# Editing a minibinder against an ArsR-type helix-turn-helix protein

Our target is an HTH arsR-type domain-containing protein from an Acidobacteriota bacterium.

Target sequence: MHENESTAHKVGSSLNAHQRAAAFPARERPTRVHNVRRKTTLKRPRPAGAAETAKAENRICEMQVRICKALANTTRLRMLDLLGKKAYTVSGLQAELGVPLANVSVQLATLRSAGVVVTEKKGRQVYCSLALPEVRQACHFIRQVLKAQVRKTQSLHI

Starting minibinder, 64 residues: ESKKEELLEEFKEYAKDAEEKGKEKMMEMMQKLIDKFEKEYEDSEDDFEEFLIDLNDIYIEAFQ

Backbone model:
């Protein structure tokens, strides 16, 4: 078991942490200039906003990676397909998947930790379900990508 | 009921060094406790499902 680094270090990725630009300092020298005299090394200062924007975009991708990692497992994808149809108890998931209960439980924990599955008590039973309808849509579109790939490789005889 | 709590406490104690043990050993212990619960109880399905979720909660907390 050698990798979990993905989860622990992405916790601090609030999207708007230090991304908010400060006001411009008014005191630098001017500016805007096309300095063509040194065509050979025409380095212009870059706006600070470009670096901050790139950092913000990277943080969003890191958050997407955490969700993608939760989806990147055959048993977990099968669980998400089942949960897209209805809620299940853990034993109900196990009956459909045919793997040991502890395996179901570990995969469920991964999905719960990523925020794509939740549990809820209904009376005396505890049910698992998708946290958001967007989870079902994401799984569907991943299947559509696969279907398109298959069509592309099979359409040799138009 | 009191046997369920004994098994949950056993798993909580085992989970104190979950990071050193790793997920595979944690899953193996979870399965042993599930098997023990099933062999020693003919309780309702409700009690078993609560036990499964309680083990799952302990596992999640152990790796946070």
């Amino acid at each position: 078991m050698h990798e979990n680094e993905s989860t622990a270090h992405k916790v601090g990725s609030s999207l708007n942490a230090h991304q908010r630009a400060a006001a411009f300092p008014a005191r630098e020298r001017p500016t805007r200039v096309h300095n063509v005299r040194r065509k050979t090394t025409l380095k212009r200062p870059r706006p600070a906003g470009a670096a901050e924007t790139a950092k913000a975009e990277n943080r969003i991708c890191e958050m997407q990676v955490r969700i993608c990692k939760a989806l990147a497992n055959t048993t977990r994808l099968r669980m998400l397909d089942l949960l897209g149809k209805k809620a299940y108890t853990v034993s109900g998931l196990q009956a459909e998947l045919g793997v040991p209960l502890a395996n179901v439980s570990v995969q469920l924990a991964t999905l719960r930790s990523a925020g794509v599955v939740v549990t809820e008590k209904k009376g005396r039973q505890v049910y698992c379900s998708l946290a958001l309808p967007e989870v079902r849509q994401a799984c569907h579109f991943i299947r559509q990508v696969l279907k398109a790939q298959v069509r592309k490789t099979q359409s040799l005889h138009i | 009921e009191s046997k369920k709590e004994e098994l949950l406490e056993e798993f909580k104690e085992y989970a104190k060094d979950a990071e050193e043990k790793g997920k595979e050993k944690m899953m193996e212990m979870m399965q042993k406790l599930i098997d023990k619960f099933e062999k020693e109880y003919e309780d309702s399905e409700d009690d078993f499902e609560e036990f499964l979720i309680d083990l799952n909660d302990i596992y999640i907390e152990a790796f946070q």

Every structure and binding effect here, however plausible, is computed rather than measured.

## Y59F

We begin on the binder's third helix with Y59F, which is predicted to be neutral. The tyrosine rests against the target's V106 and A109, and phenylalanine does the same, so the hydroxyl appears dispensable. The starting sequence remains our working design, the one on which we build the next mutant.

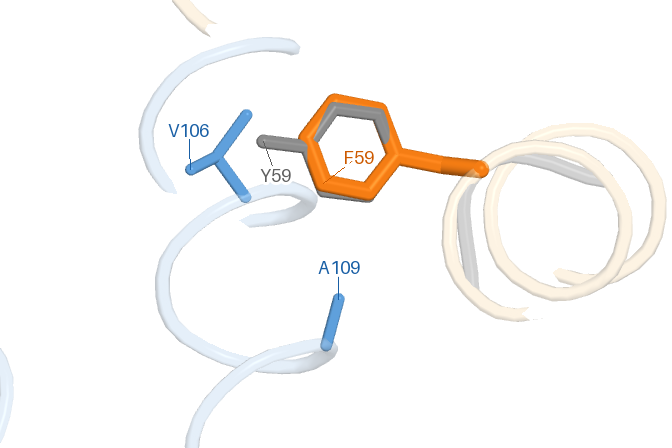
Y59F beside target V106 and A109, with the old side chain gray, the new one orange and target residues blue. The close-ups each come from a single predicted structure, whose polar contacts are dashed; some don't hold up in repeat predictions, and the text doesn't count them.

## I34L

On the second helix, I34L is predicted to diminish binding sharply. Isoleucine sits against the target's L101 and A102, while the mutant has no reliable placement on the target. These side chains are isomers, which suggests that the position of the branch matters here. We keep isoleucine.

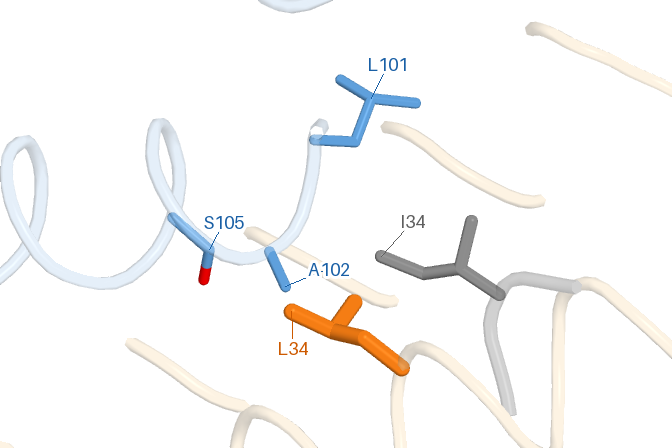
I34L with target L101, A102 and S105.

## G22M and E49Q

Together, G22M and E49Q are expected to reduce affinity greatly. The binder's G22 lies in a loop without lasting target contact. Its E49, on the third helix, touches target T89 and hydrogen-bonds to S91 and the backbone of V90 and S91. The mutant finds no convincing bound arrangement. An amide may replace the carboxylate poorly, or the loop may need glycine's flexibility. We take neither edit.

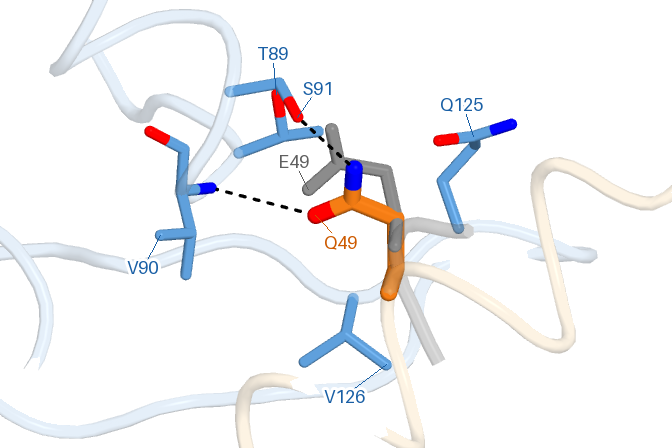
E49Q among target T89, V90, S91, Q125 and V126.

## L52V and Y59F

A mutant carrying L52V and Y59F is predicted to bind far worse. On the third helix, leucine covers the target's V90 and L101, and after the edits the binder's placement is uncertain. Because Y59F alone looks neutral, suspicion falls on valine, which is shorter and less suited to helices, though we have not isolated it. We drop the pair.

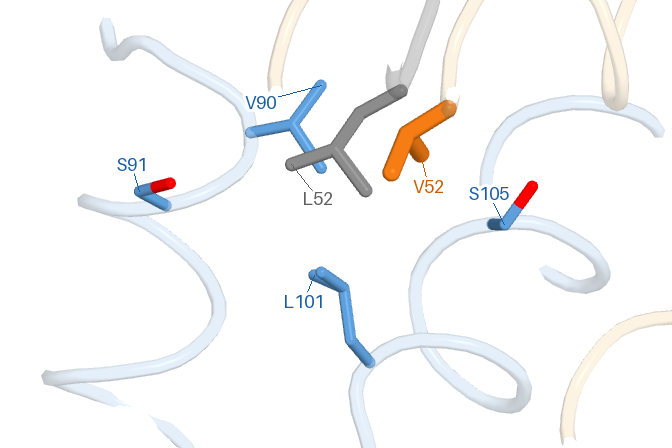
L52V near target V90, S91, L101 and S105.

## M30R and E49R

Now take M30R with E49R, a pair predicted to be strongly deleterious. Originally, M30 on the second helix touches target A102, and E49 hydrogen-bonds to the target's backbone. No trustworthy complex emerges with the arginines. Either could be too bulky, and E49R also exchanges a hydrogen-bond acceptor for a positively charged donor. The working design stands.

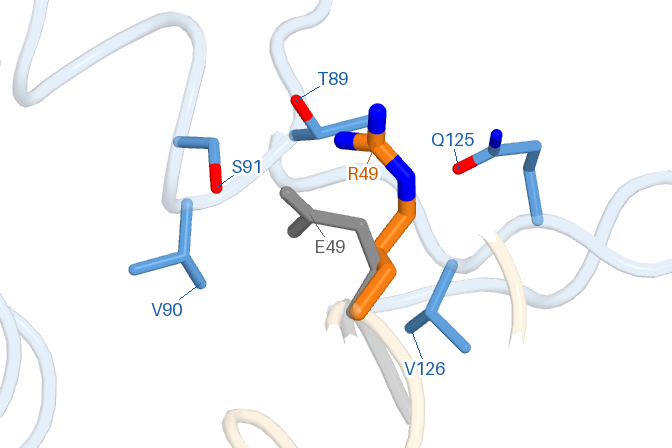
E49R, overlaid on the working design's pose, with target T89, V90, S91, Q125 and V126.

## D46Q

D46Q, on the third helix, is predicted to diminish binding. Aspartate lies against the target's R124, forms a salt bridge with it and hydrogen-bonds to Q125. Glutamine still touches R124 but loses both polar interactions. A negative charge seems useful beside this arginine, and aspartate stays.

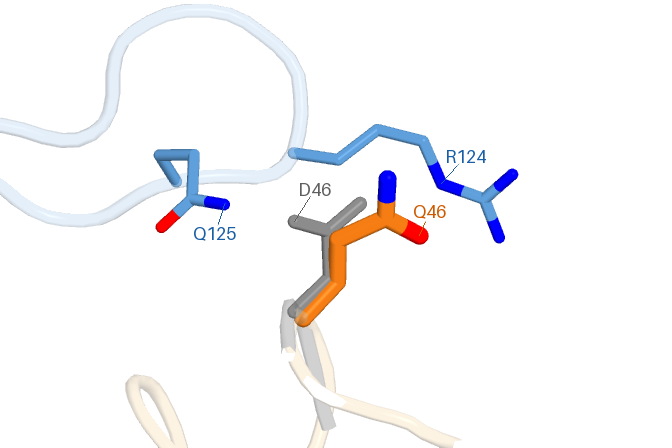
D46Q beside target R124 and Q125.

## K23M and Y59F

Pairing K23M with Y59F is expected to leave affinity about the same. The lysine, on the second helix, has no persistent target contact, and methionine only grazes target V106, apparently too lightly to matter. Phenylalanine again preserves the contacts with V106 and A109. Neither edit goes forward.

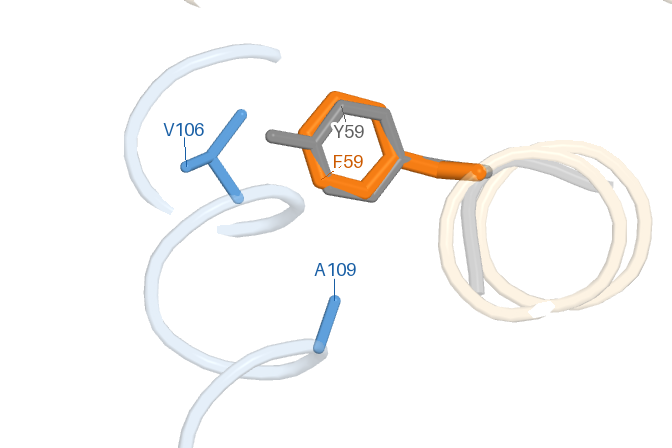
Y59F in the double mutant, with target V106 and A109.

## M30Q

With M30Q alone, the design is predicted to bind much worse. Methionine leans on the target's A102, whereas the glutamine mutant cannot be placed with confidence. The side chains are similar in length, so the likely problem is a polar amide facing alanine's methyl group. That would also fit the earlier arginine mutant. We retain methionine.

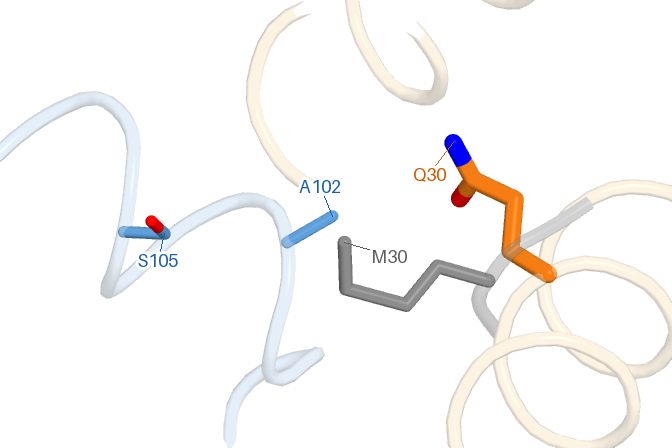
M30Q near target A102 and S105.

## M27V

M27V, also on the second helix, is expected to reduce affinity severely. Methionine stretches across the target's A102, N103 and V106, and with valine we get no dependable binding mode. A short, branched side chain probably cannot span that patch, so we leave this edit behind.

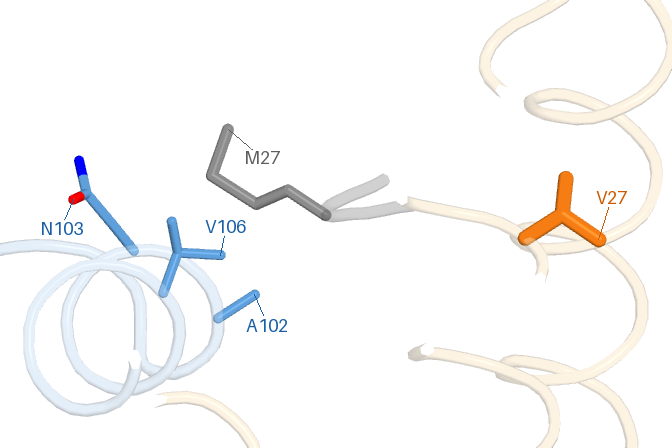
M27V, superimposed on the working design's pose, with target A102, N103 and V106.

## M27E and S44D

The combination of M27E and S44D is predicted to boost binding. Glutamate keeps methionine's contacts with target A102, N103 and V106, and adds hydrogen bonds to the side chain and backbone of N103. In a binder loop, S44 has no steady target partner, while aspartate forms a salt bridge with target R124. Either edit could supply the gain, and both enter the working design.

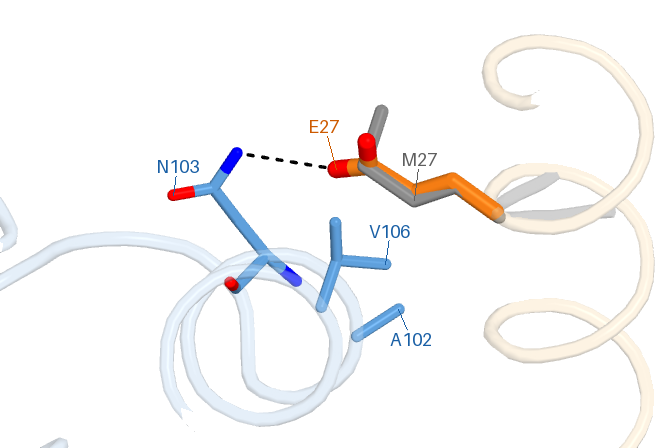
M27E against target A102, N103 and V106.

## N56Q

On that background, N56Q is expected to enhance affinity. This third-helix asparagine touches target A109 and hydrogen-bonds to S105 and R112. Glutamine gives up the bonds to S105, keeps the one to R112 and nestles against S105, L108 and A109. Elsewhere, binder M30 gains contact with target V106, and binder I60 with target S113. The extra methylene seems to improve the fit, and we carry it forward.

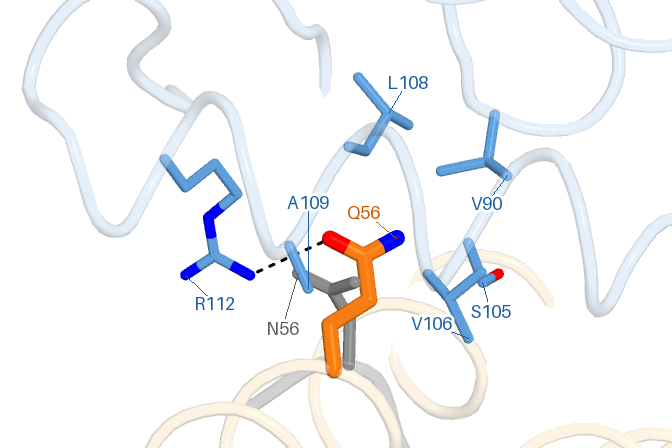
N56Q among target V90, S105, V106, L108, A109 and R112.

## Q56K

At the same position, Q56K is predicted to be highly deleterious. Glutamine hydrogen-bonds to the target's R112, and the lysine mutant has no well-defined place on the target. Lysine's side chain cannot accept that bond, and its positive charge plausibly repels the arginine. We stay with glutamine.

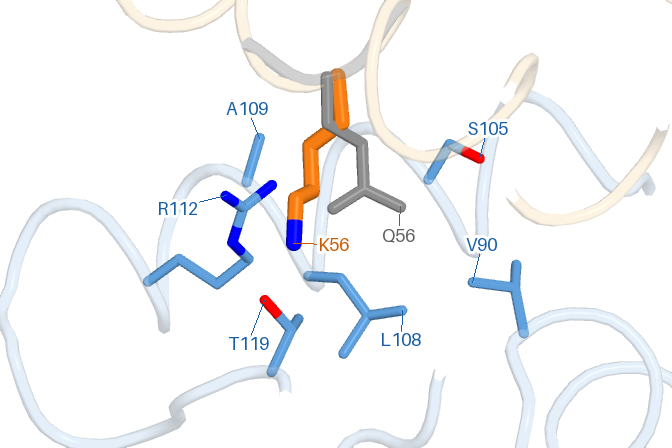
Q56K, laid over the working design's pose, with target V90, S105, L108, A109, R112 and T119.

## L52M and Y59N

With L52M and Y59N, the mutant is predicted to bind far worse. Methionine preserves leucine's contacts with target V90 and L101, and binder E49 gains packing against V90. Asparagine, however, loses the tyrosine's contact with target V106 and only brushes A109. Losing the ring is the likelier cause, although the edits are not separated. We adopt neither.

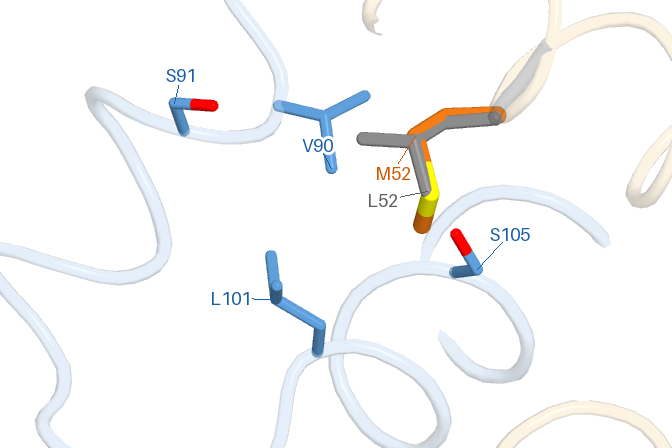
L52M with target V90, S91, L101 and S105.

## E38K

Back on the second helix, E38K is predicted to be neutral. Glutamate makes no sustained target contact, and lysine scarcely reaches the target's L101. The position seems too peripheral for a charge reversal to count, and the working design keeps glutamate.

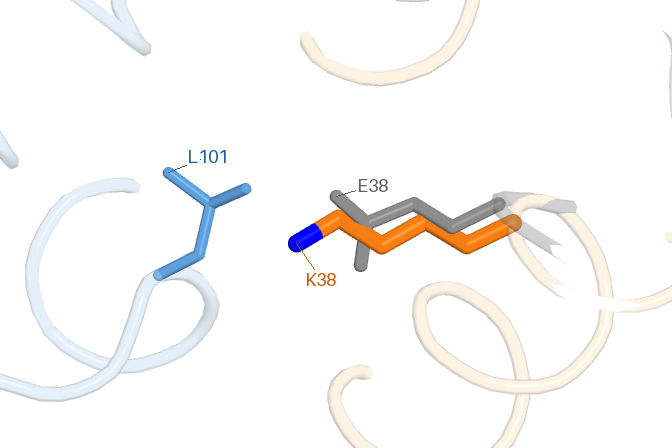
E38K near target L101.

## E50Q and Q56Y

Introducing E50Q with Q56Y is predicted to diminish binding greatly. On the third helix, E50 forms a salt bridge with target K121, while Q56 fits among target S105, L108, A109 and R112. The mutant yields no credible complex. Removing the charge could hurt, as could crowding a ring into glutamine's space. We discard both edits.

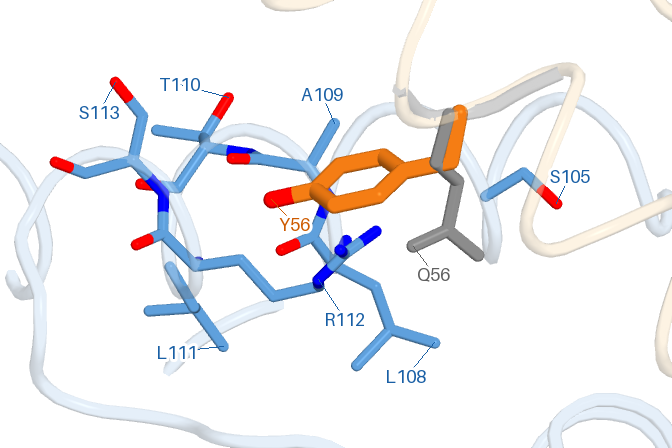
Q56Y, overlaid on the working design's pose, with target S105, L108, A109, T110, L111, R112 and S113.

## F48H and L52D

F48H plus L52D is expected to reduce affinity drastically. Both original third-helix residues touch the target's L101, and leucine also meets V90. With no reliable placement for the mutant, we can only infer that a smaller, polar ring and a short, charged side chain suit this nonpolar patch poorly. Their separate effects are unknown, and neither is kept.

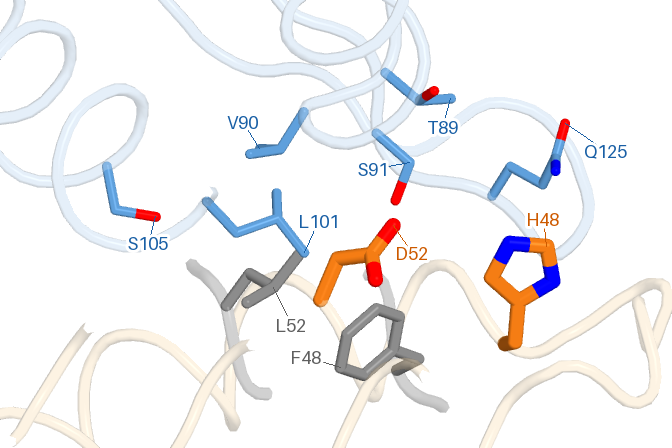
L52D and F48H with target T89, V90, S91, L101, S105 and Q125.

## L52Q

The L52Q mutant is predicted to bind about as well as the working design. Like leucine, glutamine lies against target V90 and L101. The model also picks up a salt bridge from binder D44 to target R124 and a hydrogen bond from binder Q56 to target S105. An uncharged polar residue with enough reach thus seems acceptable here, but without a gain we keep leucine.

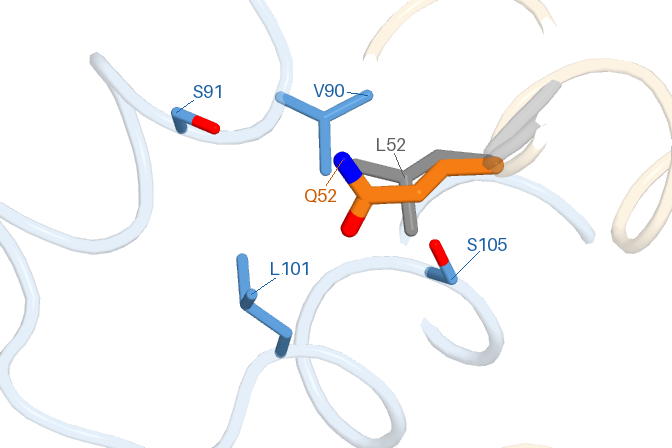
L52Q beside target V90, S91, L101 and S105.

## M27E, S44D and N56Q together

Our best design carries M27E, S44D and N56Q, and is predicted to bind far better than the starting one.

Final sequence: ESKKEELLEEFKEYAKDAEEKGKEKMEEMMQKLIDKFEKEYEDDEDDFEEFLIDLQDIYIEAFQ

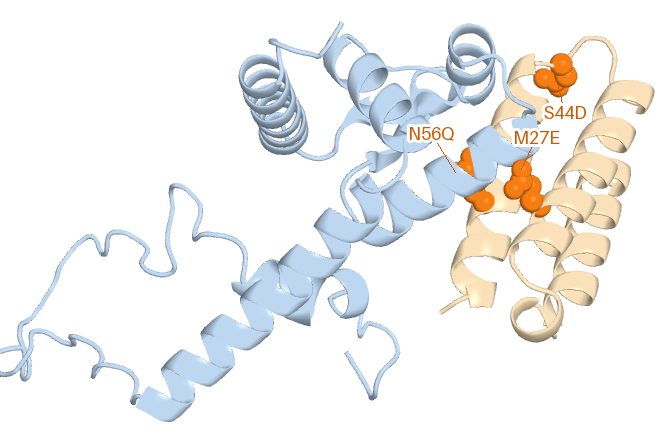
The final complex, with the target pale blue, the binder pale orange and the side chains from M27E, S44D and N56Q as orange spheres.

So what does this target want? On the binder's second helix, the predictions favor a close fit around target A102: methionine at 30, isoleucine at 34 and a long side chain at 27, where glutamate can also hydrogen-bond to target N103. Binder Q31, never edited, bonds to the backbone of A102.

On the third helix, they favor covering target V90 and L101 with F48 and an uncharged residue of sufficient reach at 52. They also favor glutamine at 56 and an aromatic ring at 59, with the unedited I53 and I60 adding nonpolar contact.

Around that packing, the modelled interface relies on acids. Binder D46, E50 and D57 pair with target R124, K121 and R112, respectively, while binder E49 bonds to the target backbone at V90 and S91. Of these, only D46 is tested alone. The bridge from binder D44 comes and goes between models, so its contribution is uncertain.

The predictions argue against valine at 27, polar residues at 30, leucine at 34, loss of the charge at 46 and lysine at 56. With less certainty, because those edits come in pairs, they also discourage replacing E49, shortening residue 52 and removing the ring at 59.